User: An antibody Fv covers a patch of strands and loops, with a little helix, on a DUF3630 domain-containing protein from Alteromonadaceae.

Target: MQQLTAEALKQQASRQDELILLAFPLPDTPARANQFANRLGVVLDAVPQPPEWGADRMQVIYSAGELRFLLCIEWLCDAMWLEPAGGAASNTDTLWQHISSK

Starting antibody: VH: EVKLVESGGGLVQPGGSLTLSCATSGFTFSGSDFYWVRQTPEKRLEWVAYIHRHLGKKYYSDAVKGRFTISRDNAKNTLFLQMSRLKSEDTAVYYCARAEKGALDYWGQGTSVTVSS VL: DVVMTQTPLSLPVSLGDQASISCRSSQSLDDFFFFNLLHWYLQKPGQSPKLLIYKVSNRASGVPDRFSGSGSGTDFTLKISRVEAEDLGVYFCSQPRKGPRLTFGGGTKLEIK

A model of the two together, with the target as the first chain:
């Protein structure tokens, strides 16, 4: 059973500028991408909105109280990250602290 | 109006170095991904390097890996290509181009690099 | 290694002719997320390439409706219903690959008979 845990998330997350890079292998099907997004919500105690899909991209908006953030996956560039999504309470420091507290 | 303008090309001896610049305007530079693409004397197009809008994601073709470095200055809206240990097969016109999902929707006019003894 | 093969290499036409250019990849994309990311560029004489068609069949801004793209899998086609002088130049197909590598076809030169 290989599910995302808070420990794994903290080990694979790193800050770069205004983003938090995630060094996980990218999900290789849409179903697995959705599963990852849902599991991330559980780990971060955050409620996901339905995913938005592009040609090579998926993003999901999460809410955890006043904190809002995005999960972004771009398959062409082999990249996965979190970024803050609007509001004065939503910045990289606050998002990092939220992740670190789990 | 979206504009990309390359500069810094020239004639250089094998083993030499050059730095190319790509000045941009008319769009949000920091939110965009870029390629360097070159056109050989035989008119073939070859990708050279790619930089994602997030600074930790740079990629290189096998032909230039270890010799070329792509970089960006978001404050100056400028893309760079540092080229070292140049070979005759690096002779080409070098273009910078804005990327949208692997489509190059805007290209500069190019800068010529000739590697010759 | 994915190779993009364009045919013909040179396509002589008279103005007003219909033209058809083929692009074939050595293998289909296996990844669902890269489906139909095939693009066409036109390089007019003395100019840099310009995006013509993206994602197989979508015309870029300002591209006349006499240009159409089609295809799937490994076989793609660009058609020009009535060639005009401004259409002359070299056409390139391109397909991105994982690890954002680009592969370009060798080009097809559209020229007057």
């Amino acid at each position: 059973m290989q599910q995302l845990t808070a420990e794994a998330l903290k080990q694979q997350a790193s800050r770069q500028d205004e983003l938090i890079l995630l060094a996980f292998p990218l999900p290789d099907t849409p179903a697995r991408a959705n599963q990852f997004a849902n599991r991330l919500g559980v780990v971060l105690d955050a409620v996901p909105q339905p995913p938005e899909w592009g040609a090579d991209r998926m993003q999901v908006i999460y809410s955890a109280g006043e904190l809002r953030f995005l999960l972004c996956i771009e398959w062409l560039c082999d990249a996965m990250w979190l970024e803050p999504a609007g509001g004065a309470a939503s910045n990289t420091d606050t998002l990092w602290q939220h992740i670190s507290s789990k | 109006e979206v504009k990309l303008v390359e500069s810094g090309g020239g004639l250089v001896q094998p083993g030499g170095s050059l730095t190319l610049s790509c000045a941009t305007s008319g769009f949000t530079f920091s939110g965009s991904d870029f390629y360097w693409v070159r056109q050989t004397p035989e008119k073939r197009l070859e990708w050279v390097a790619y930089i994602h809008r997030h600074l930790g994601k740079k990629y290189y073709s096998d032909a230039v890996k270890g010799r070329f470095t792509i970089s960006r200055d978001n404050a100056k809206n400028t893309l760079f290509l540092q080229m070292s240990r140049l070979k005759s097969e690096d002779t080409a016109v070098y273009y910078c181009a804005r990327a949208e999902k692997g489509a190059l929707d805007y290209w500069g006019q190019g800068t010529s690099v000739t590697v010759s003894s | 290694d994915v190779v993009m093969t364009q045919t013909p290499l040179s396509l002589p036409v008279s103005l007003g002719d219909q033209a058809s250019i083929s692009c074939r990849s050595s293998q289909s994309l296996d990844d669902f997320f890269f489906f139909n990311l095939l693009h066409w560029y036109l390089q007019k004489p003395g100019q840099s390439p310009k995006l013509l068609i993206y994602k197989v069949s979508n015309r870029a801004s300002g591209v006349p409706d006499r240009f159409s793209g089609s295809g799937s899998g490994t076989d793609f086609t660009l058609k020009i219903s009535r060639v005009e002088a401004e259409d002359l130049g070299v056409y390139f197909c391109s397909q991105p690959r994982k690890g954002p590598r680009l592969t370009f076809g060798g080009g097809t030169k559209l020229e007057i008979k």

How are its variants judged?

Expert: Each is compared with the reference, the best design so far. Structures and binding outcomes alike are computer predictions, not measurements. Numbering is sequential along each chain.

User: Heavy-chain Gly56 grazes target Gln16, and heavy-chain Lys101 rests against target Ala55. Following Gly56 to Asn and Lys101 to Glu, how does binding compare?

Expert: It is predicted to improve, so both edits stay. Asn56 still only grazes Gln16, while Glu101 hydrogen-bonds to the Ala55 backbone. That bond may outweigh repulsion from nearby target Asp56, though neither edit is tested alone.

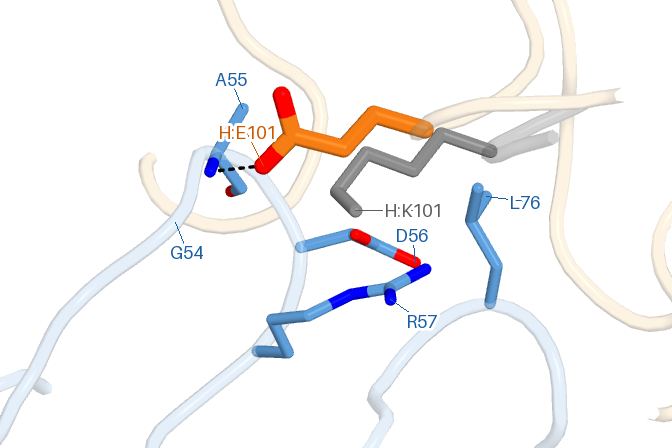
Heavy-chain Lys101 to Glu near target Ala55 and Asp56, with the old side chain gray, the new orange and the target blue. Here and below, any dashes link polar atoms that lie close in one sampled model; some don't hold up in repeat predictions, and the text doesn't count them.

User: Light-chain Phe33 contacts target Pro27, Asp28, Thr29 and Trp75, and light-chain Pro100 meets target Leu76 and Cys77. How would Phe33 to Ile with Pro100 to Ala change the interaction?

Expert: It would be expected to strengthen, and this becomes the reference. Ile33 lies against target Trp53, Asp56 and Trp75. Ala100 forms a backbone hydrogen bond with Leu76, plausibly because alanine has the amide hydrogen that proline lacks. Heavy-chain Lys57 also gains a bond to the target's Asp78 backbone.

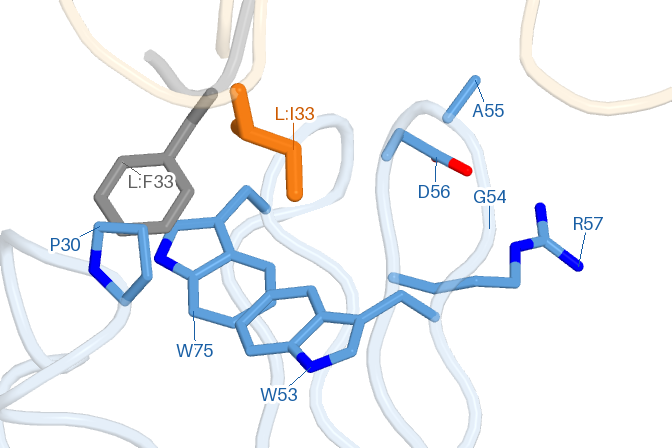
Light-chain Phe33 to Ile near target Trp53, Asp56 and Trp75.

User: Light-chain Lys98 leans on target Asp78. Is Lys98 to Tyr a gain-of-affinity edit?

Expert: No, predicted affinity is about unchanged, so lysine stays. The tyrosine meets target Trp75 instead, perhaps an even trade.

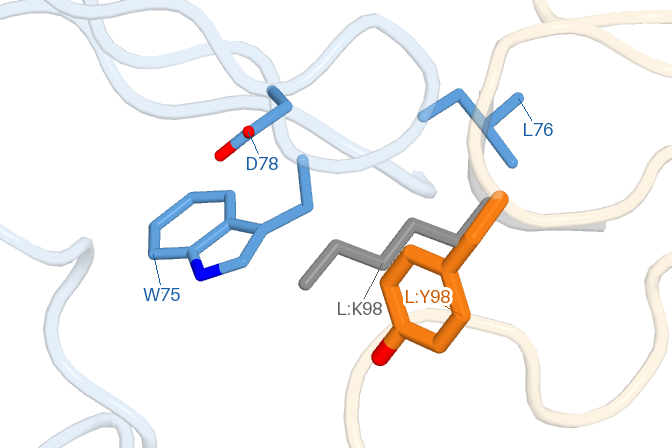
Light-chain Lys98 to Tyr near target Trp75 and Asp78.

User: Heavy-chain Arg53 forms a salt bridge with target Glu74, close to target Arg57. Light-chain Phe32 covers target Asp28, Thr29, Pro30 and Trp75. Weaker or stronger with Arg53 to Lys and Phe32 to Ile?

Expert: Weaker, as modelled. Lysine keeps the bridge, but Ile32 merely brushes Asp28. Losing the ring's broad coverage may outweigh contacts gained elsewhere, although the lysine could also contribute.

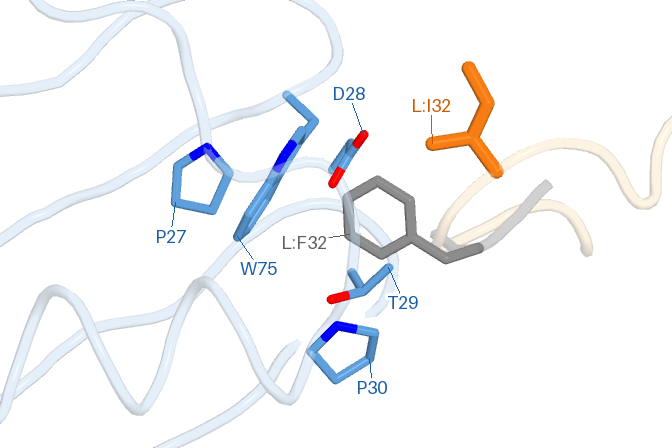
Light-chain Phe32 to Ile near target Asp28, Pro30 and Trp75.

User: Heavy-chain His54 skims target Gln16, Leu19, Trp81 and Glu83. Does His54 to Phe, with the bridging heavy-chain Arg53 to Asp, reduce affinity?

Expert: Yes, predicted affinity falls. Phe54 settles against Leu19 and Trp81, but Asp53 holds no lasting contact. An acid cannot pair with target Glu74, which probably costs more than the ring adds.

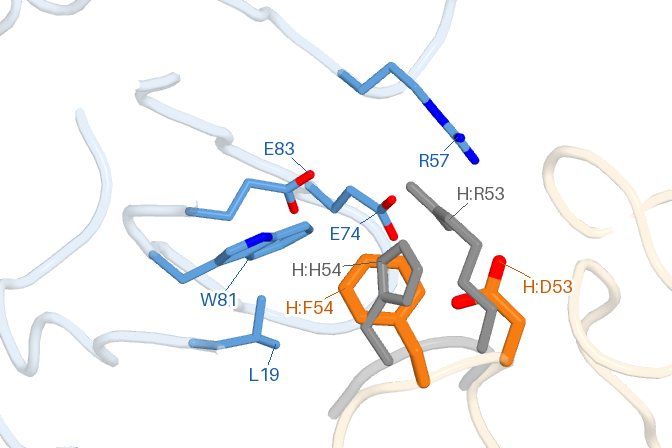
Heavy-chain His54 to Phe and Arg53 to Asp near target Leu19, Glu74 and Trp81.

User: Heavy-chain Tyr59 touches target Cys77 and hydrogen-bonds to its backbone. How does a variant with Tyr59 to Asp and heavy-chain Arg53 to Tyr compare?

Expert: It is predicted to bind worse than the reference. Asp59 disengages, Tyr53 only skims target Glu74 and Trp81, and heavy-chain Lys57 loses its bond to target Asp78. New contacts from heavy-chain His54 apparently cannot compensate.

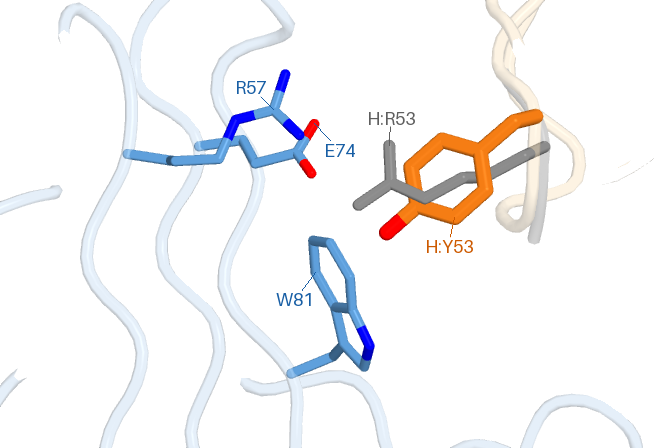
Heavy-chain Arg53 to Tyr near target Arg57, Glu74 and Trp81.

User: Heavy-chain Asn56 now rests on target Gln16. What would Asn56 to Thr with heavy-chain Arg53 to Phe do to the interaction?

Expert: It would weaken it, by prediction. Thr56 hydrogen-bonds to Gln16, and heavy-chain His54 to target Glu83, but Phe53 hardly reaches target Glu74. The missing salt bridge is again a likely cause.

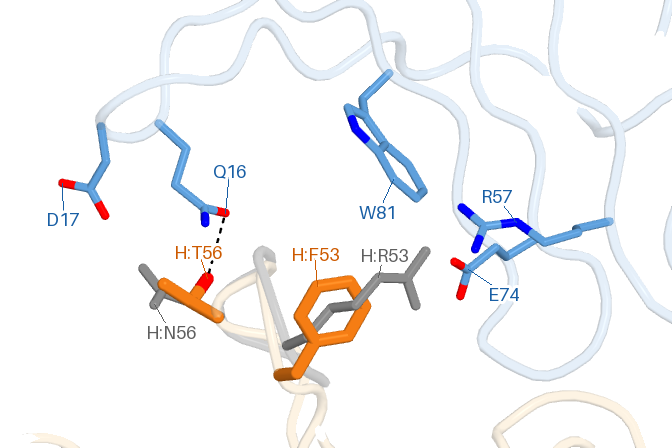
Heavy-chain Asn56 to Thr and Arg53 to Phe near target Gln16 and Glu74.

User: Heavy-chain Lys57 hydrogen-bonds to the backbone of target Cys77 and Asp78, and heavy-chain Gly102 grazes target Leu76. Do Lys57 to Gly and Gly102 to Asp raise affinity?

Expert: No, predicted affinity drops sharply. The antibody cannot be placed reliably, so contacts offer no explanation. Removing the lysine's bonds or putting a charge beside leucine could each hurt.

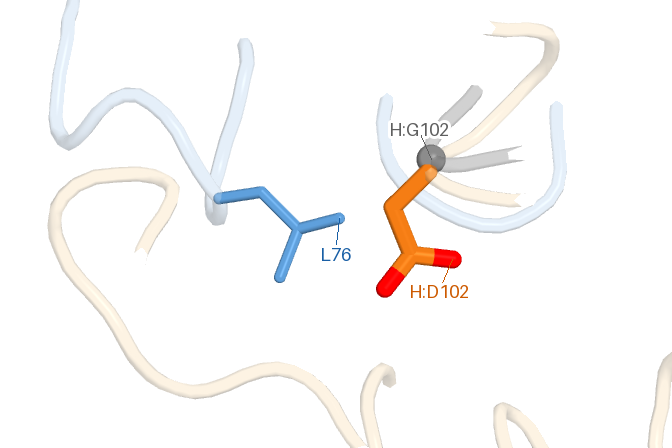
Heavy-chain Gly102 to Asp near target Leu76.

User: Heavy-chain Tyr50 sits against target Cys77. Weaker or stronger with Tyr50 to Asp?

Expert: Much weaker in the prediction. Asp50 makes no stable contact, and gains elsewhere do not rescue it. This lone edit suggests that a short acid cannot replace the aromatic cover over Cys77.

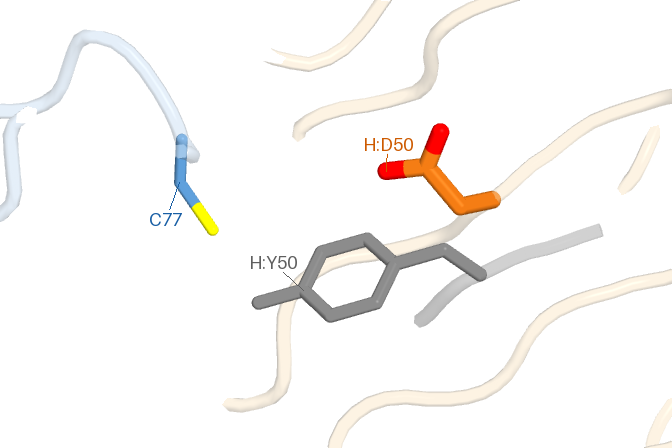
Heavy-chain Tyr50 to Asp near target Cys77.

User: Light-chain Phe34 contacts target Trp75 and Leu76. Does Phe34 to Leu reduce affinity?

Expert: No, computed affinity rises, and the edit is kept. Leu34 retains both contacts and adds target Asp56, while light-chain Ile33 reaches target Arg57. A smaller hydrophobic side chain may let this CDR-L1 loop fit more closely.

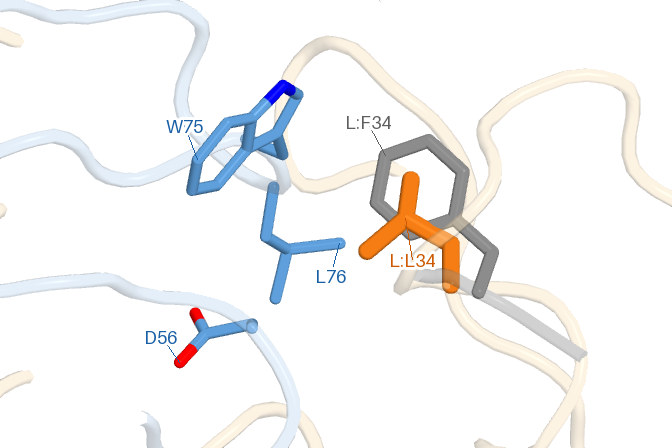
Light-chain Phe34 to Leu near target Asp56, Trp75 and Leu76.

User: Light-chain Leu102 has no persistent contact with the target. Following Leu102 to Val, how does binding compare?

Expert: It is predicted to be better, so valine joins the reference. It makes no lasting contact either, so contacts do not explain the gain.

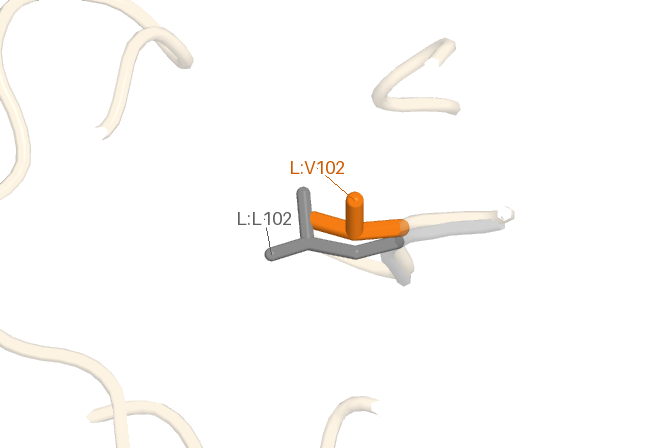
Light-chain Leu102 to Val, with no target residue close enough to draw.

User: Heavy-chain His54 now brushes target Gln16, Leu19 and Glu83, while heavy-chain Ala99 has no regular target partner. How would His54 to Leu and Ala99 to Leu change the interaction?

Expert: They would strengthen the modelled interaction, and both carry forward. Leu54 remains marginal, while Leu99 reaches target Leu76 from CDR-H3. Burying that leucine further may help, but the two edits' effects cannot be separated.

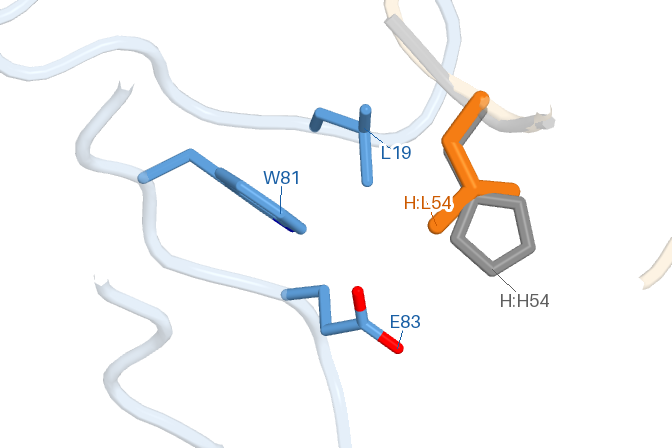
Heavy-chain His54 to Leu near target Leu19, Trp81 and Glu83.

User: Heavy-chain Asp33 lies near the like-charged target Glu74, and light-chain Gly99 shares a backbone hydrogen bond with target Leu76. Do Asp33 to Gly and Gly99 to Leu bring an affinity gain?

Expert: No, they reduce predicted affinity. Gly33 loses touch with the target and the backbone bond survives, but light-chain Leu34 and Lys98 let go of target Trp75 and Asp78, respectively. Disturbed loops may cancel any relief from repulsion.

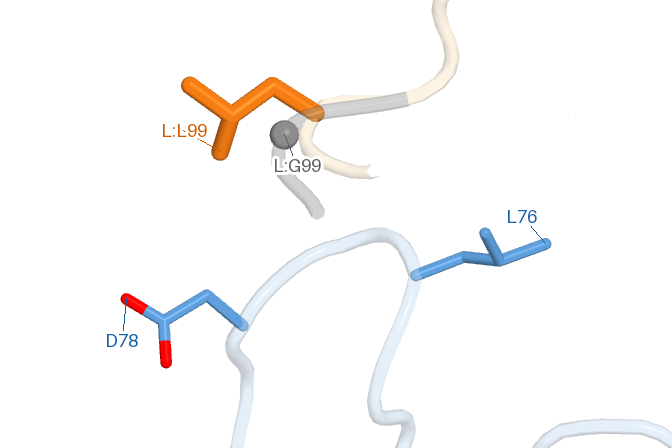
Light-chain Gly99 to Leu near target Leu76 and Asp78.

User: Light-chain Ile33 meets target Trp53, Ala55, Asp56 and Trp75, and heavy-chain Tyr50 still covers target Cys77. Weaker or stronger with Ile33 to Arg and Tyr50 to Gly?

Expert: Far weaker, as computed. Arg33 keeps both tryptophan contacts and hydrogen-bonds to the backbone of target Gly54 and Ala55, but Gly50 leaves Cys77. Losing the tyrosine is the likelier cause, given the earlier lone edit there.

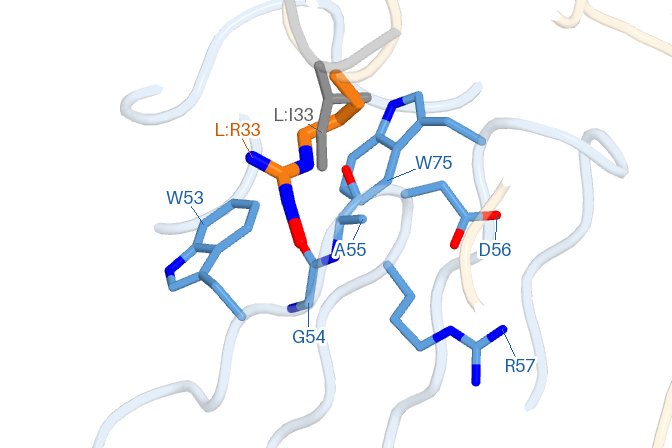
Light-chain Ile33 to Arg near target Trp53, Gly54, Ala55 and Trp75.

User: Light-chain Leu34 touches target Trp75 and Leu76. Does Leu34 to Tyr, with the bridging heavy-chain Arg53 to Gly, lower affinity?

Expert: Yes, it is expected to decrease. Tyr34 keeps Leu76 and hydrogen-bonds to the Trp75 backbone, but Gly53 offers target Glu74 nothing. Both the lost bridge and the return of a bulky ring may matter.

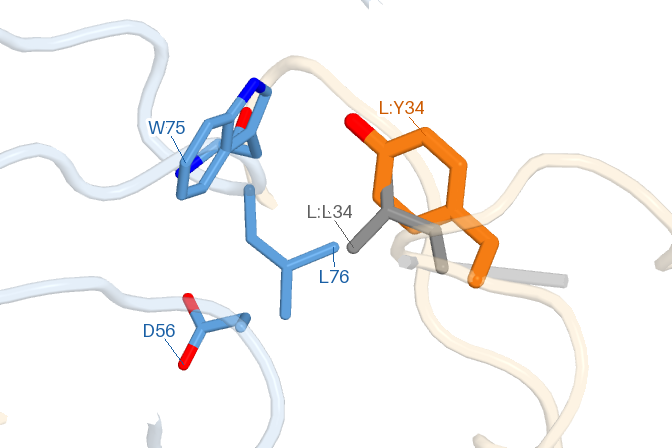
Light-chain Leu34 to Tyr near target Trp75 and Leu76.

User: Heavy-chain His52 hydrogen-bonds to target Glu74 and nestles against target Cys77 and Trp81. Heavy-chain Gly102 now skims target Ala55. After His52 to Pro and Gly102 to Asn, how does binding compare?

Expert: It is predicted to be far worse. Pro52 holds none of those contacts, and Asn102 only brushes target Ala55, Asp56 and Leu76. Proline cannot supply histidine's hydrogen bond and may distort CDR-H2, though Asn102 could share the blame.

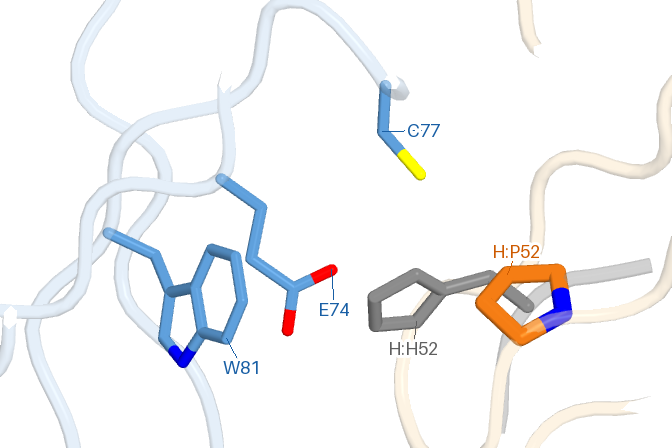
Heavy-chain His52 to Pro near target Glu74, Cys77 and Trp81.

User: Is there an affinity gain from heavy-chain Tyr50 to Arg, beside target Cys77, with light-chain Gly99 to Ile, at the backbone bond to target Leu76?

Expert: No, modelled affinity falls steeply. Arg50 only grazes target Glu74, Leu76 and Cys77. Ile99 meets target Cys77 and Asp78 but loses the backbone bond. Both edits plausibly loosen the grip on this target loop.

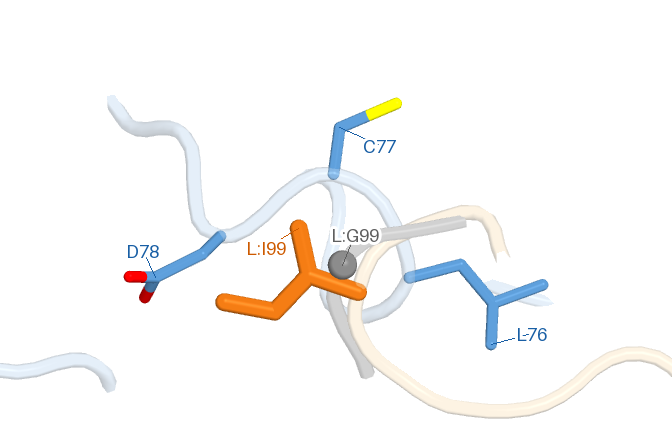
Light-chain Gly99 to Ile near target Leu76, Cys77 and Asp78.

User: Which design is best overall?

Expert: It combines heavy-chain His54 to Leu, Gly56 to Asn, Ala99 to Leu and Lys101 to Glu with light-chain Phe33 to Ile, Phe34 to Leu, Pro100 to Ala and Leu102 to Val. It is predicted to bind far better than the start, with a confidently modelled interface.

Its sequence: VH: EVKLVESGGGLVQPGGSLTLSCATSGFTFSGSDFYWVRQTPEKRLEWVAYIHRLLNKKYYSDAVKGRFTISRDNAKNTLFLQMSRLKSEDTAVYYCARLEEGALDYWGQGTSVTVSS VL: DVVMTQTPLSLPVSLGDQASISCRSSQSLDDFILFNLLHWYLQKPGQSPKLLIYKVSNRASGVPDRFSGSGSGTDFTLKISRVEAEDLGVYFCSQPRKGARVTFGGGTKLEIK

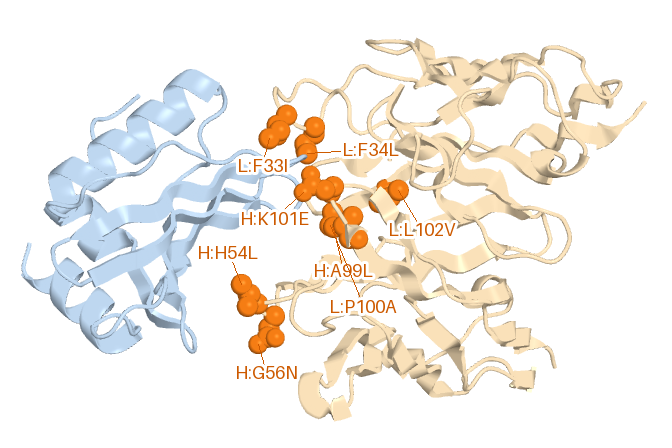
The whole complex, with the target pale blue, the antibody pale orange and side chains that differ from the start as orange spheres.

User: What does this target want from a binder?

Expert: The predictions favor enclosing the target's Glu74 to Asp78 stretch. On the heavy chain, that means aromatic Tyr50 and Tyr59 against target Cys77, hydrogen-bonding His52 and positive Arg53 at target Glu74, and Lys57 and Glu101 bonding to the target's backbone.

Around target Trp75 and Leu76, they favor hydrophobic cover: a ring at light-chain 32, and aliphatic side chains at light-chain 33 and 34 and heavy-chain 99. Small residues at light-chain 99 and 100 suit the backbone bonds to Leu76.

Many of these preferences rest on paired edits, and the clearest warning is against giving up heavy-chain Tyr50. The predictions also discourage replacing heavy-chain His52, Arg53 or Lys57, or enlarging light-chain Gly99 or heavy-chain Gly102.